Student: The target is a putative pterin-4-alpha-carbinolamine dehydratase from the Terrabacteria group.

Its sequence is: MAELLNDEEISDALTKLPTWQREGDSITRTAELASFGQAMEAVNRVAELAESVNHHPDIDIRWRNVTFRLSTHSAGGLTAKDVSLAEQIDETIDNL

The starting minibinder is: SAPPASNRVRVPERAERFTVRWEPGSVYIRVGDRVFVLTSDDPEIEFIDPDGNRYAFVFPFRESQ

Folding the sequences together gives this model.
Amino acid sequence: MAELLNDEEISDALTKLPTWQREGDSITRTAELASFGQAMEAVNRVAELAESVNHHPDIDIRWRNVTFRLSTHSAGGLTAKDVSLAEQIDETIDNL
Amino acid sequence: SAPPASNRVRVPERAERFTVRWEPGSVYIRVGDRVFVLTSDDPEIEFIDPDGNRYAFVFPFRESQ
């Protein structure tokens, strides 16, 4: 069972994730891609990643802007799964 | 060109947010008032931008346990 991170653990994790910010029991990142095509590529690659680890973000897309939101609903907050997926999403975006 | 996927959706240029949400065994894609439900049996969707460019996705679904 995934363990909830406390506020200090979340704060420490976010020092390594400067593109992400905490919003209550979630963390979010909005990435502005170079084009709509790149935004769609980002969504496709993140979908593959999410399925491979069986942990999925909510994704909102407005043209070139893609917002990823992570939380562990079964735990009622943020867990190591959220931090790990955020790191992998950053790597995915960096490699576009 | 080849016949389109069972789901084809026009994406407004800049005004409309569209969303992707995962549920057990399915992915819900909402564009304005339209909702598309993708599954392992029907995993493909094609987006068409205002200029007519096409972006075909095949959403992966986790293998059965």
């Amino acid at each position: 069972m995934a363990e909830l991170l406390n506020d200090e653990e979340i704060s420490d994790a976010l020092t390594k994730l400067p593109t992400w910010q905490r919003e209550g029991d979630s963390i979010t990142r909005t990435a502005e891609l170079a084009s709509f095509g790149q935004a769609m590529e980002a969504v496709n690659r993140v979908a593959e990643l999410a399925e491979s680890v069986n942990h999925h973000p909510d994704i909102d897309i407005r043209w070139r802007n893609v917002t990823f939101r992570l939380s562990t609903h079964s735990a009622g907050g943020l867990t190591a799964k959220d931090v790990s997926l955020a790191e992998q999403i950053d790597e995915t975006i960096d490699n576009l | 060109s080849a016949p389109p996927a069972s789901n084809r959706v026009r994406v407004p240029e800049r005004a409309e947010r569209f969303t992707v949400r995962w549920e057990p065994g399915s992915v819900y894609i909402r564009v304005g008032d339209r909702v598309f439900v993708l599954t392992s049996d029907d995993p493909e969707i094609e987006f068409i931008d205002p200029d007519g460019n096409r972006y075909a996705f095949v959403f992966p679904f986790r293998e059965s346990q």

Every structure and outcome here is a prediction, and none rests on a measurement.

What does p.Phe18Ile do to the binder?

Tutor: The model makes this mutant more likely to bind than the start, so it becomes the current lead. In the binder's second strand, Phe18 lies against target Phe36, Met40 and Ile61. Isoleucine gives up Met40 but keeps the others, along with the backbone hydrogen bond to Ile61, and several contacts shift elsewhere. A beta-branched side chain favors strand geometry, which may explain the gain.

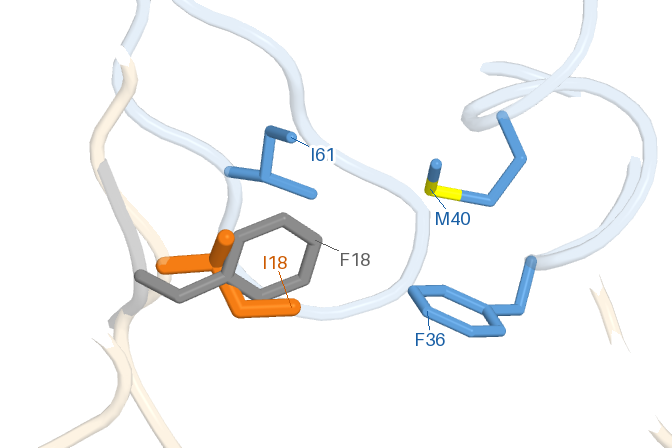
Binder mutation p.Phe18Ile, with the old side chain in gray, the new one in orange, and target Phe36, Met40 and Ile61 in blue. Throughout, dashed lines are the polar contacts of just the one model drawn; a bond that most other predictions lack is treated as absent in the text.

Student: What about p.Arg17Asn, in the loop just before it?

Tutor: Binding is about as likely as before, and the lead keeps arginine. Binder Arg17 forms a salt bridge with target Asp60 but also sits against the like-charged target Arg62. Asparagine only grazes target Ile61 and Arg62, and the binder's backbone hydrogen bonds to target Asn44 also go. Losing an attraction and a repulsion together may roughly balance out.

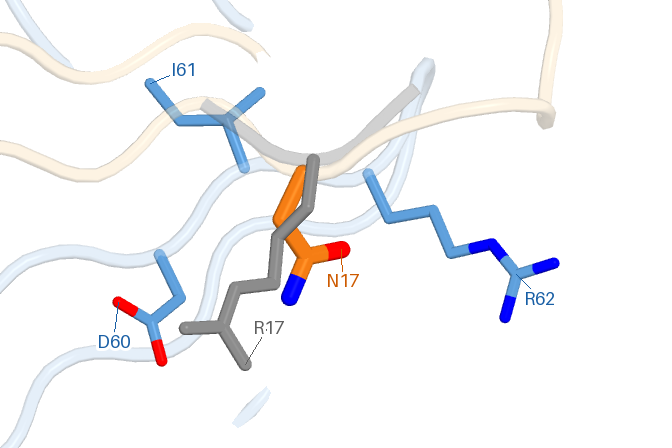
Binder mutation p.Arg17Asn beside target Asp60, Ile61 and Arg62.

Student: How does p.Val58Leu fare in the binder's sixth strand?

Tutor: The model sees no real difference, so valine stays. Binder Val58 hydrogen-bonds through its backbone to Asn44 on a target helix, whereas leucine hardly reaches that residue. Elsewhere the binder gains some contacts and loses others, which suggests a rearrangement with no net benefit.

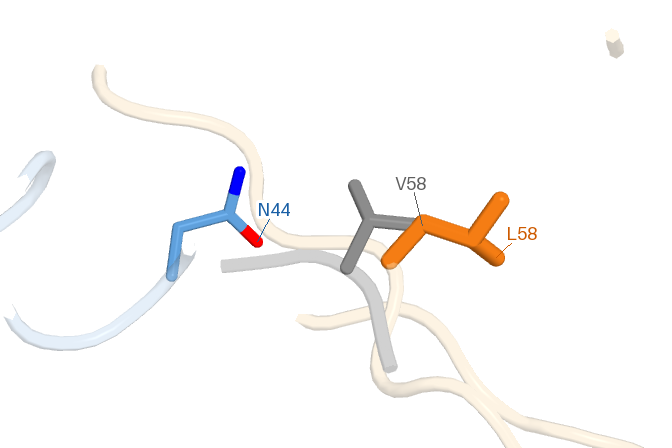
Binder mutation p.Val58Leu with target Asn44.

Student: And p.Val20Ile, back in the second strand?

Tutor: This mutant is more likely to bind, by the model, and takes over as the current lead, with Ile18 retained. Both valine and isoleucine pair backbone to backbone with Ile59 in the target's strand and rest against it. The extra carbon may fill that hydrophobic spot better, though the only new contact is elsewhere, a hydrogen bond from the backbone of binder Ala15 to target Arg62.

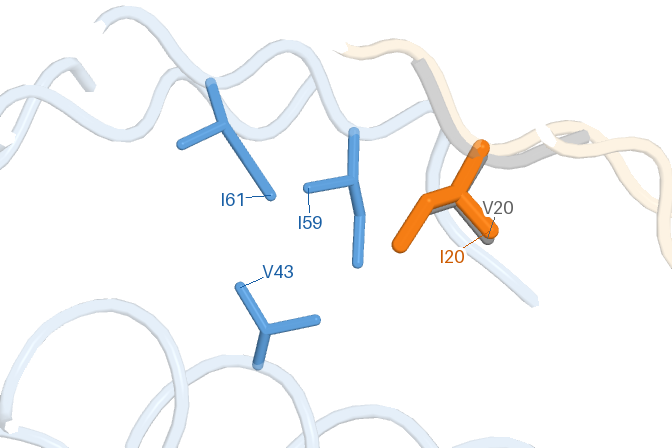
Binder mutation p.Val20Ile among target Val43, Ile59 and Ile61.

Student: What happens with p.Arg17Val?

Tutor: The predicted chance of binding holds level, and the lead is unchanged. Valine touches target Asp60 and Arg62, but has neither arginine's salt bridge to the former nor its like charge near the latter. As with asparagine, the salt bridge seems dispensable when the nearby repulsion leaves with it.

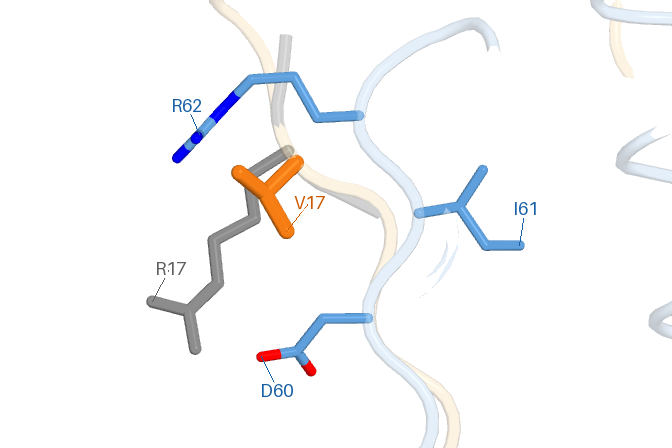
Binder mutation p.Arg17Val near target Asp60, Ile61 and Arg62.

Student: What is the effect of p.Ala56Ser?

Tutor: It leaves the design neither more nor less likely to bind, so it is not kept. Ala56, in the binder's sixth strand, makes a backbone hydrogen bond to target Asn44. Serine has no lasting contact with the target, so its hydroxyl apparently finds no partner there, and the lost bond seems to cost little.

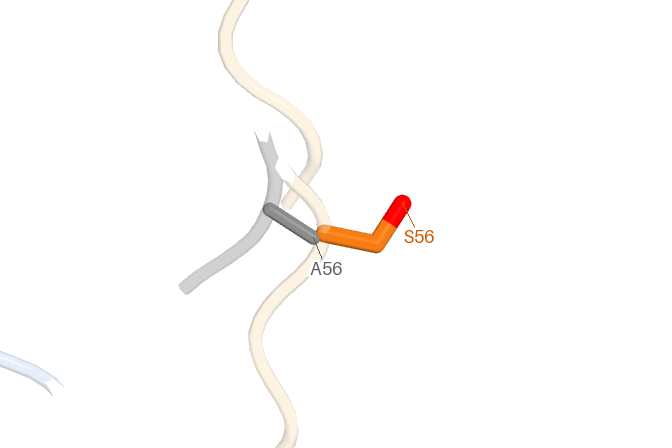
Binder mutation p.Ala56Ser, with no target residue near enough to be drawn.

Student: How about p.Phe47Ile, in the fifth strand?

Tutor: Binding becomes more likely in the model, and the current lead now carries Ile18, Ile20 and Ile47. Binder Phe47 leans on target Met40, while isoleucine meets target Phe36 instead. Among other shifts, binder Asp49 reaches Phe36, and binder Phe57 trades target Asn44 and Ala47 for Met40. The smaller side chain may let its neighbors settle better around this hydrophobic helical patch.

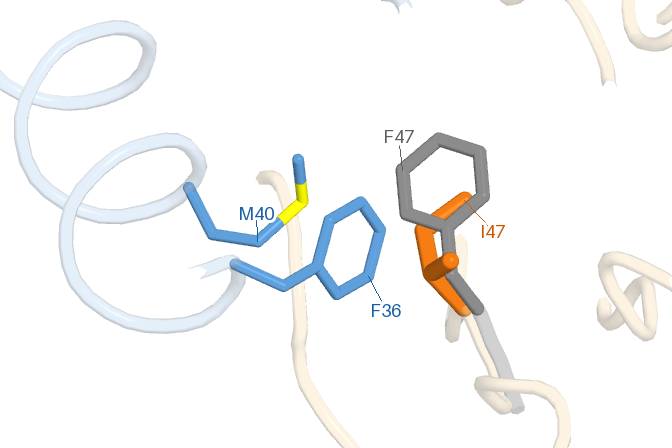
Binder mutation p.Phe47Ile with target Phe36 and Met40.

Student: What does p.Val58Leu do in this lead?

Tutor: Again the likelihood of binding hardly moves, and valine remains. This time both residues make the backbone hydrogen bond to target Asn44. Since the contact comes from the main chain, a longer side chain probably has little to add.

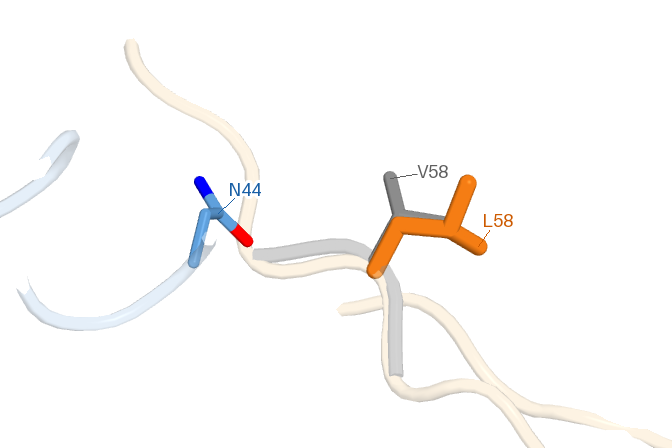
Binder mutation p.Val58Leu next to target Asn44.

Student: And p.Phe57Gln, next door on that strand?

Tutor: The model rates it about as likely to bind as the current lead, which keeps phenylalanine. The ring sits against target Met40, Val43 and Ile61. Glutamine stays in touch with Met40 and hydrogen-bonds to its backbone and to target Asn44, while binder Ile47 picks up Met40 and binder Phe59 picks up Val43. These new interactions plausibly make up for the missing ring.

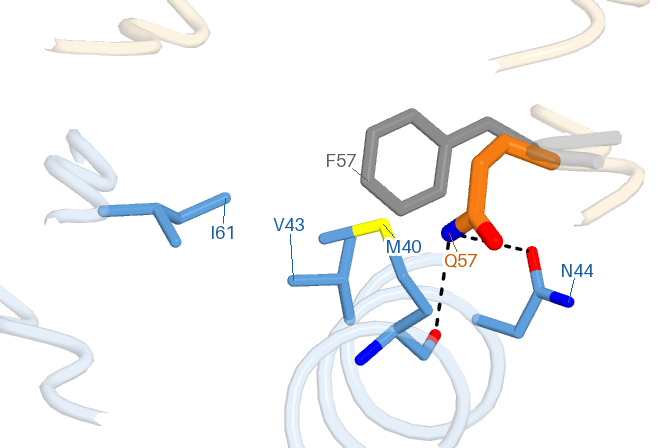
Binder mutation p.Phe57Gln among target Met40, Val43, Asn44 and Ile61.

Student: What comes of p.Thr19Ile?

Tutor: There is no appreciable change in the predicted chance of binding, so threonine stays. Although position 19 lies between binder Ile18 and Ile20, both threonine and isoleucine only brush target Ile59 and Asp60. Side chains alternate faces along a strand, so this one probably points away from the hydrophobic surface its neighbors use.

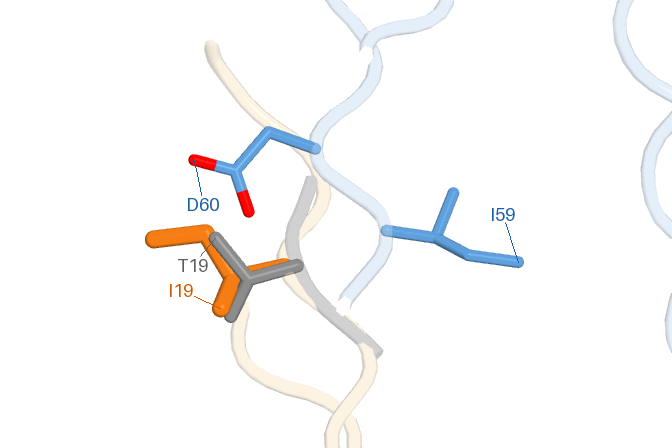
Binder mutation p.Thr19Ile near target Ile59 and Asp60.

Student: And p.Thr19Val at the same place?

Tutor: That is also a tie in the model, and it is not carried forward. Valine has nearly threonine's shape, with a methyl in place of the hydroxyl, and its contact with target Ile59 and Asp60 is just as faint. Polarity seems to matter little here, at least among these beta-branched residues.

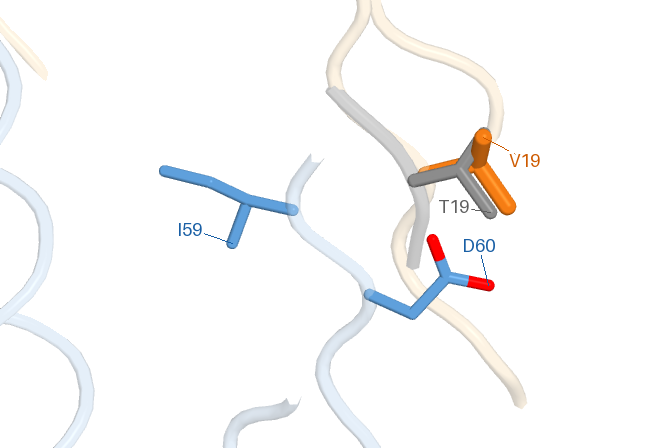
Binder mutation p.Thr19Val near target Ile59 and Asp60.

Student: What does p.Arg62Pro do, in the loop near the binder's C-terminus?

Tutor: The mutant is about equally likely to bind, so the lead stands. Binder Arg62 rests against Glu51 on the target's helix and hydrogen-bonds to it through the backbone. Proline, which has no backbone amide hydrogen, keeps the contact without the bond. That suggests the bond contributes little.

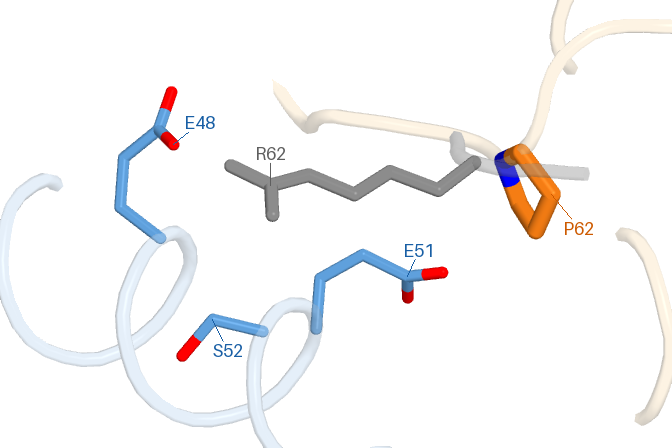
Binder mutation p.Arg62Pro with target Glu48, Glu51 and Ser52.

Student: What if position 20 goes back to its starting residue, with p.Ile20Val?

Tutor: By the model, binding is about as likely either way, and the lead retains Ile20. Both residues keep the backbone pairing and side-chain contact with target Ile59. Isoleucine comes out ahead when the binder has Phe47, so its advantage may depend on the surroundings, but the contacts do not explain the difference.

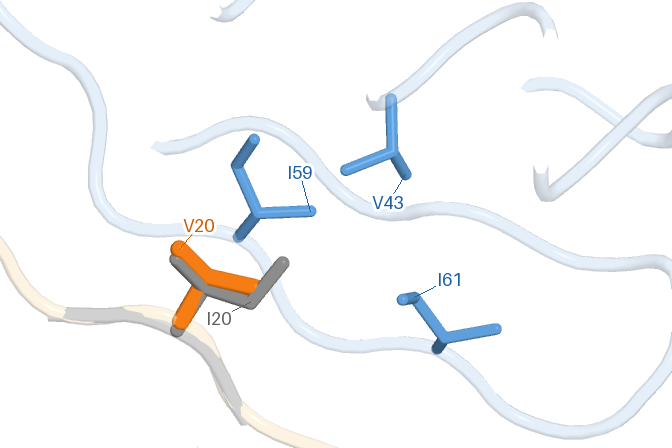
Binder mutation p.Ile20Val among target Val43, Ile59 and Ile61.

Student: How does p.Arg14Asp turn out?

Tutor: This mutant is less likely to bind, according to the model, and is set aside. From a binder loop, Arg14 lies against Trp63 in a target loop. Aspartate loses that contact and only skims target Arg62, and binder Pro60 parts from target Glu48. A long, positive side chain suits the electron-rich face of a tryptophan ring, and a short, negative one probably cannot fill that role.

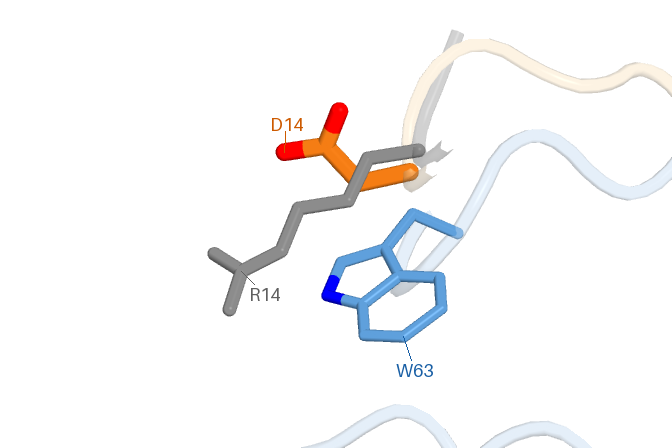
Binder mutation p.Arg14Asp with target Trp63.

Student: What about p.Pro60His?

Tutor: The modelled likelihood of binding stays much the same, and proline is kept. In the binder's C-terminal loop, Pro60 nestles against Ala47, Glu48 and Glu51 of the target's helix. Histidine has only a glancing contact with Glu51, while binder Arg62 gains one with target Asn54. That may compensate, or this edge of the interface may simply be tolerant.

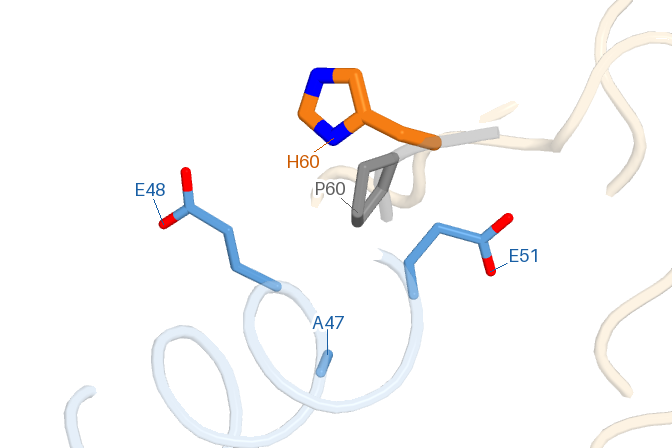
Binder mutation p.Pro60His beside target Ala47, Glu48 and Glu51.

Student: And p.Arg14Lys?

Tutor: It is no more or less likely to bind than the current lead, so Arg14 stays. Lysine lies against target Trp63 as arginine does. Taken with the aspartate mutant, this suggests a preference for a long, positive side chain, although it does not separate length from charge.

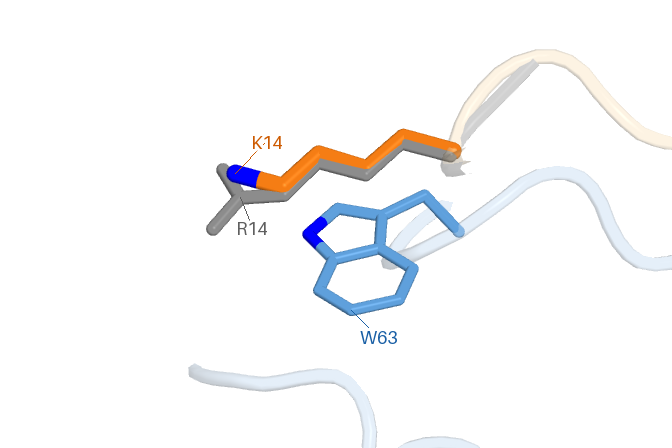
Binder mutation p.Arg14Lys with target Trp63.

Student: Which design ranks highest overall?

Tutor: The one combining p.Phe18Ile, p.Val20Ile and p.Phe47Ile. The model makes it far more likely to bind than the start and predicts its interface with confidence.

Its sequence is: SAPPASNRVRVPERAERITIRWEPGSVYIRVGDRVFVLTSDDPEIEIIDPDGNRYAFVFPFRESQ

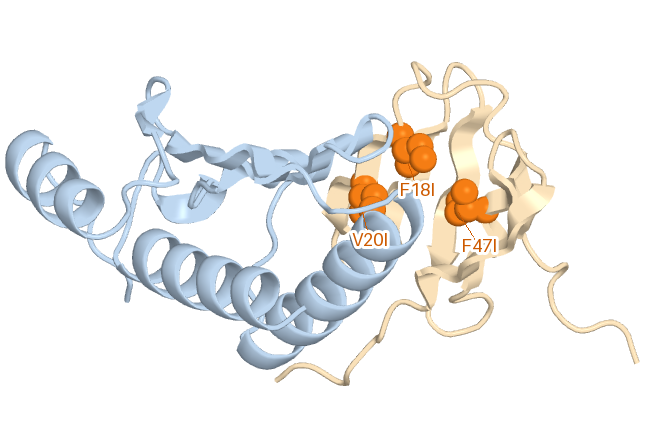
The whole final complex, with the target in pale blue, the binder in pale orange, and the side chains that differ from the start as orange spheres.

Student: So what does this target want from a binder?

Tutor: The predictions favor a binder strand that pairs with the backbone of target Ile59 and Ile61, together with hydrophobic cover for target Phe36, Met40 and Val43. At binder positions 18 and 47, they prefer isoleucine to the larger phenylalanine. Position 20 suits a branched hydrophobic residue, with valine doing about as well as isoleucine once Ile47 is present. At position 14, they favor arginine or lysine against target Trp63, and aspartate is the residue to avoid.

The predicted interface also has binder Arg21 forming salt bridges with target Asp58 and Asp60, binder Trp22 against target Ala47, His56, Pro57 and Ile59, and binder Tyr55 over target Phe36, Gly37 and Met40. No mutant varies these, so their importance is inferred from contacts alone.

Binder position 57 accepts either phenylalanine or a hydrogen-bonding glutamine. Positions 17, 19, 56, 58, 60 and 62 tolerate the substitutions tried but gain nothing from them, so the predictions favor attention to side-chain fit on the target's hydrophobic patch.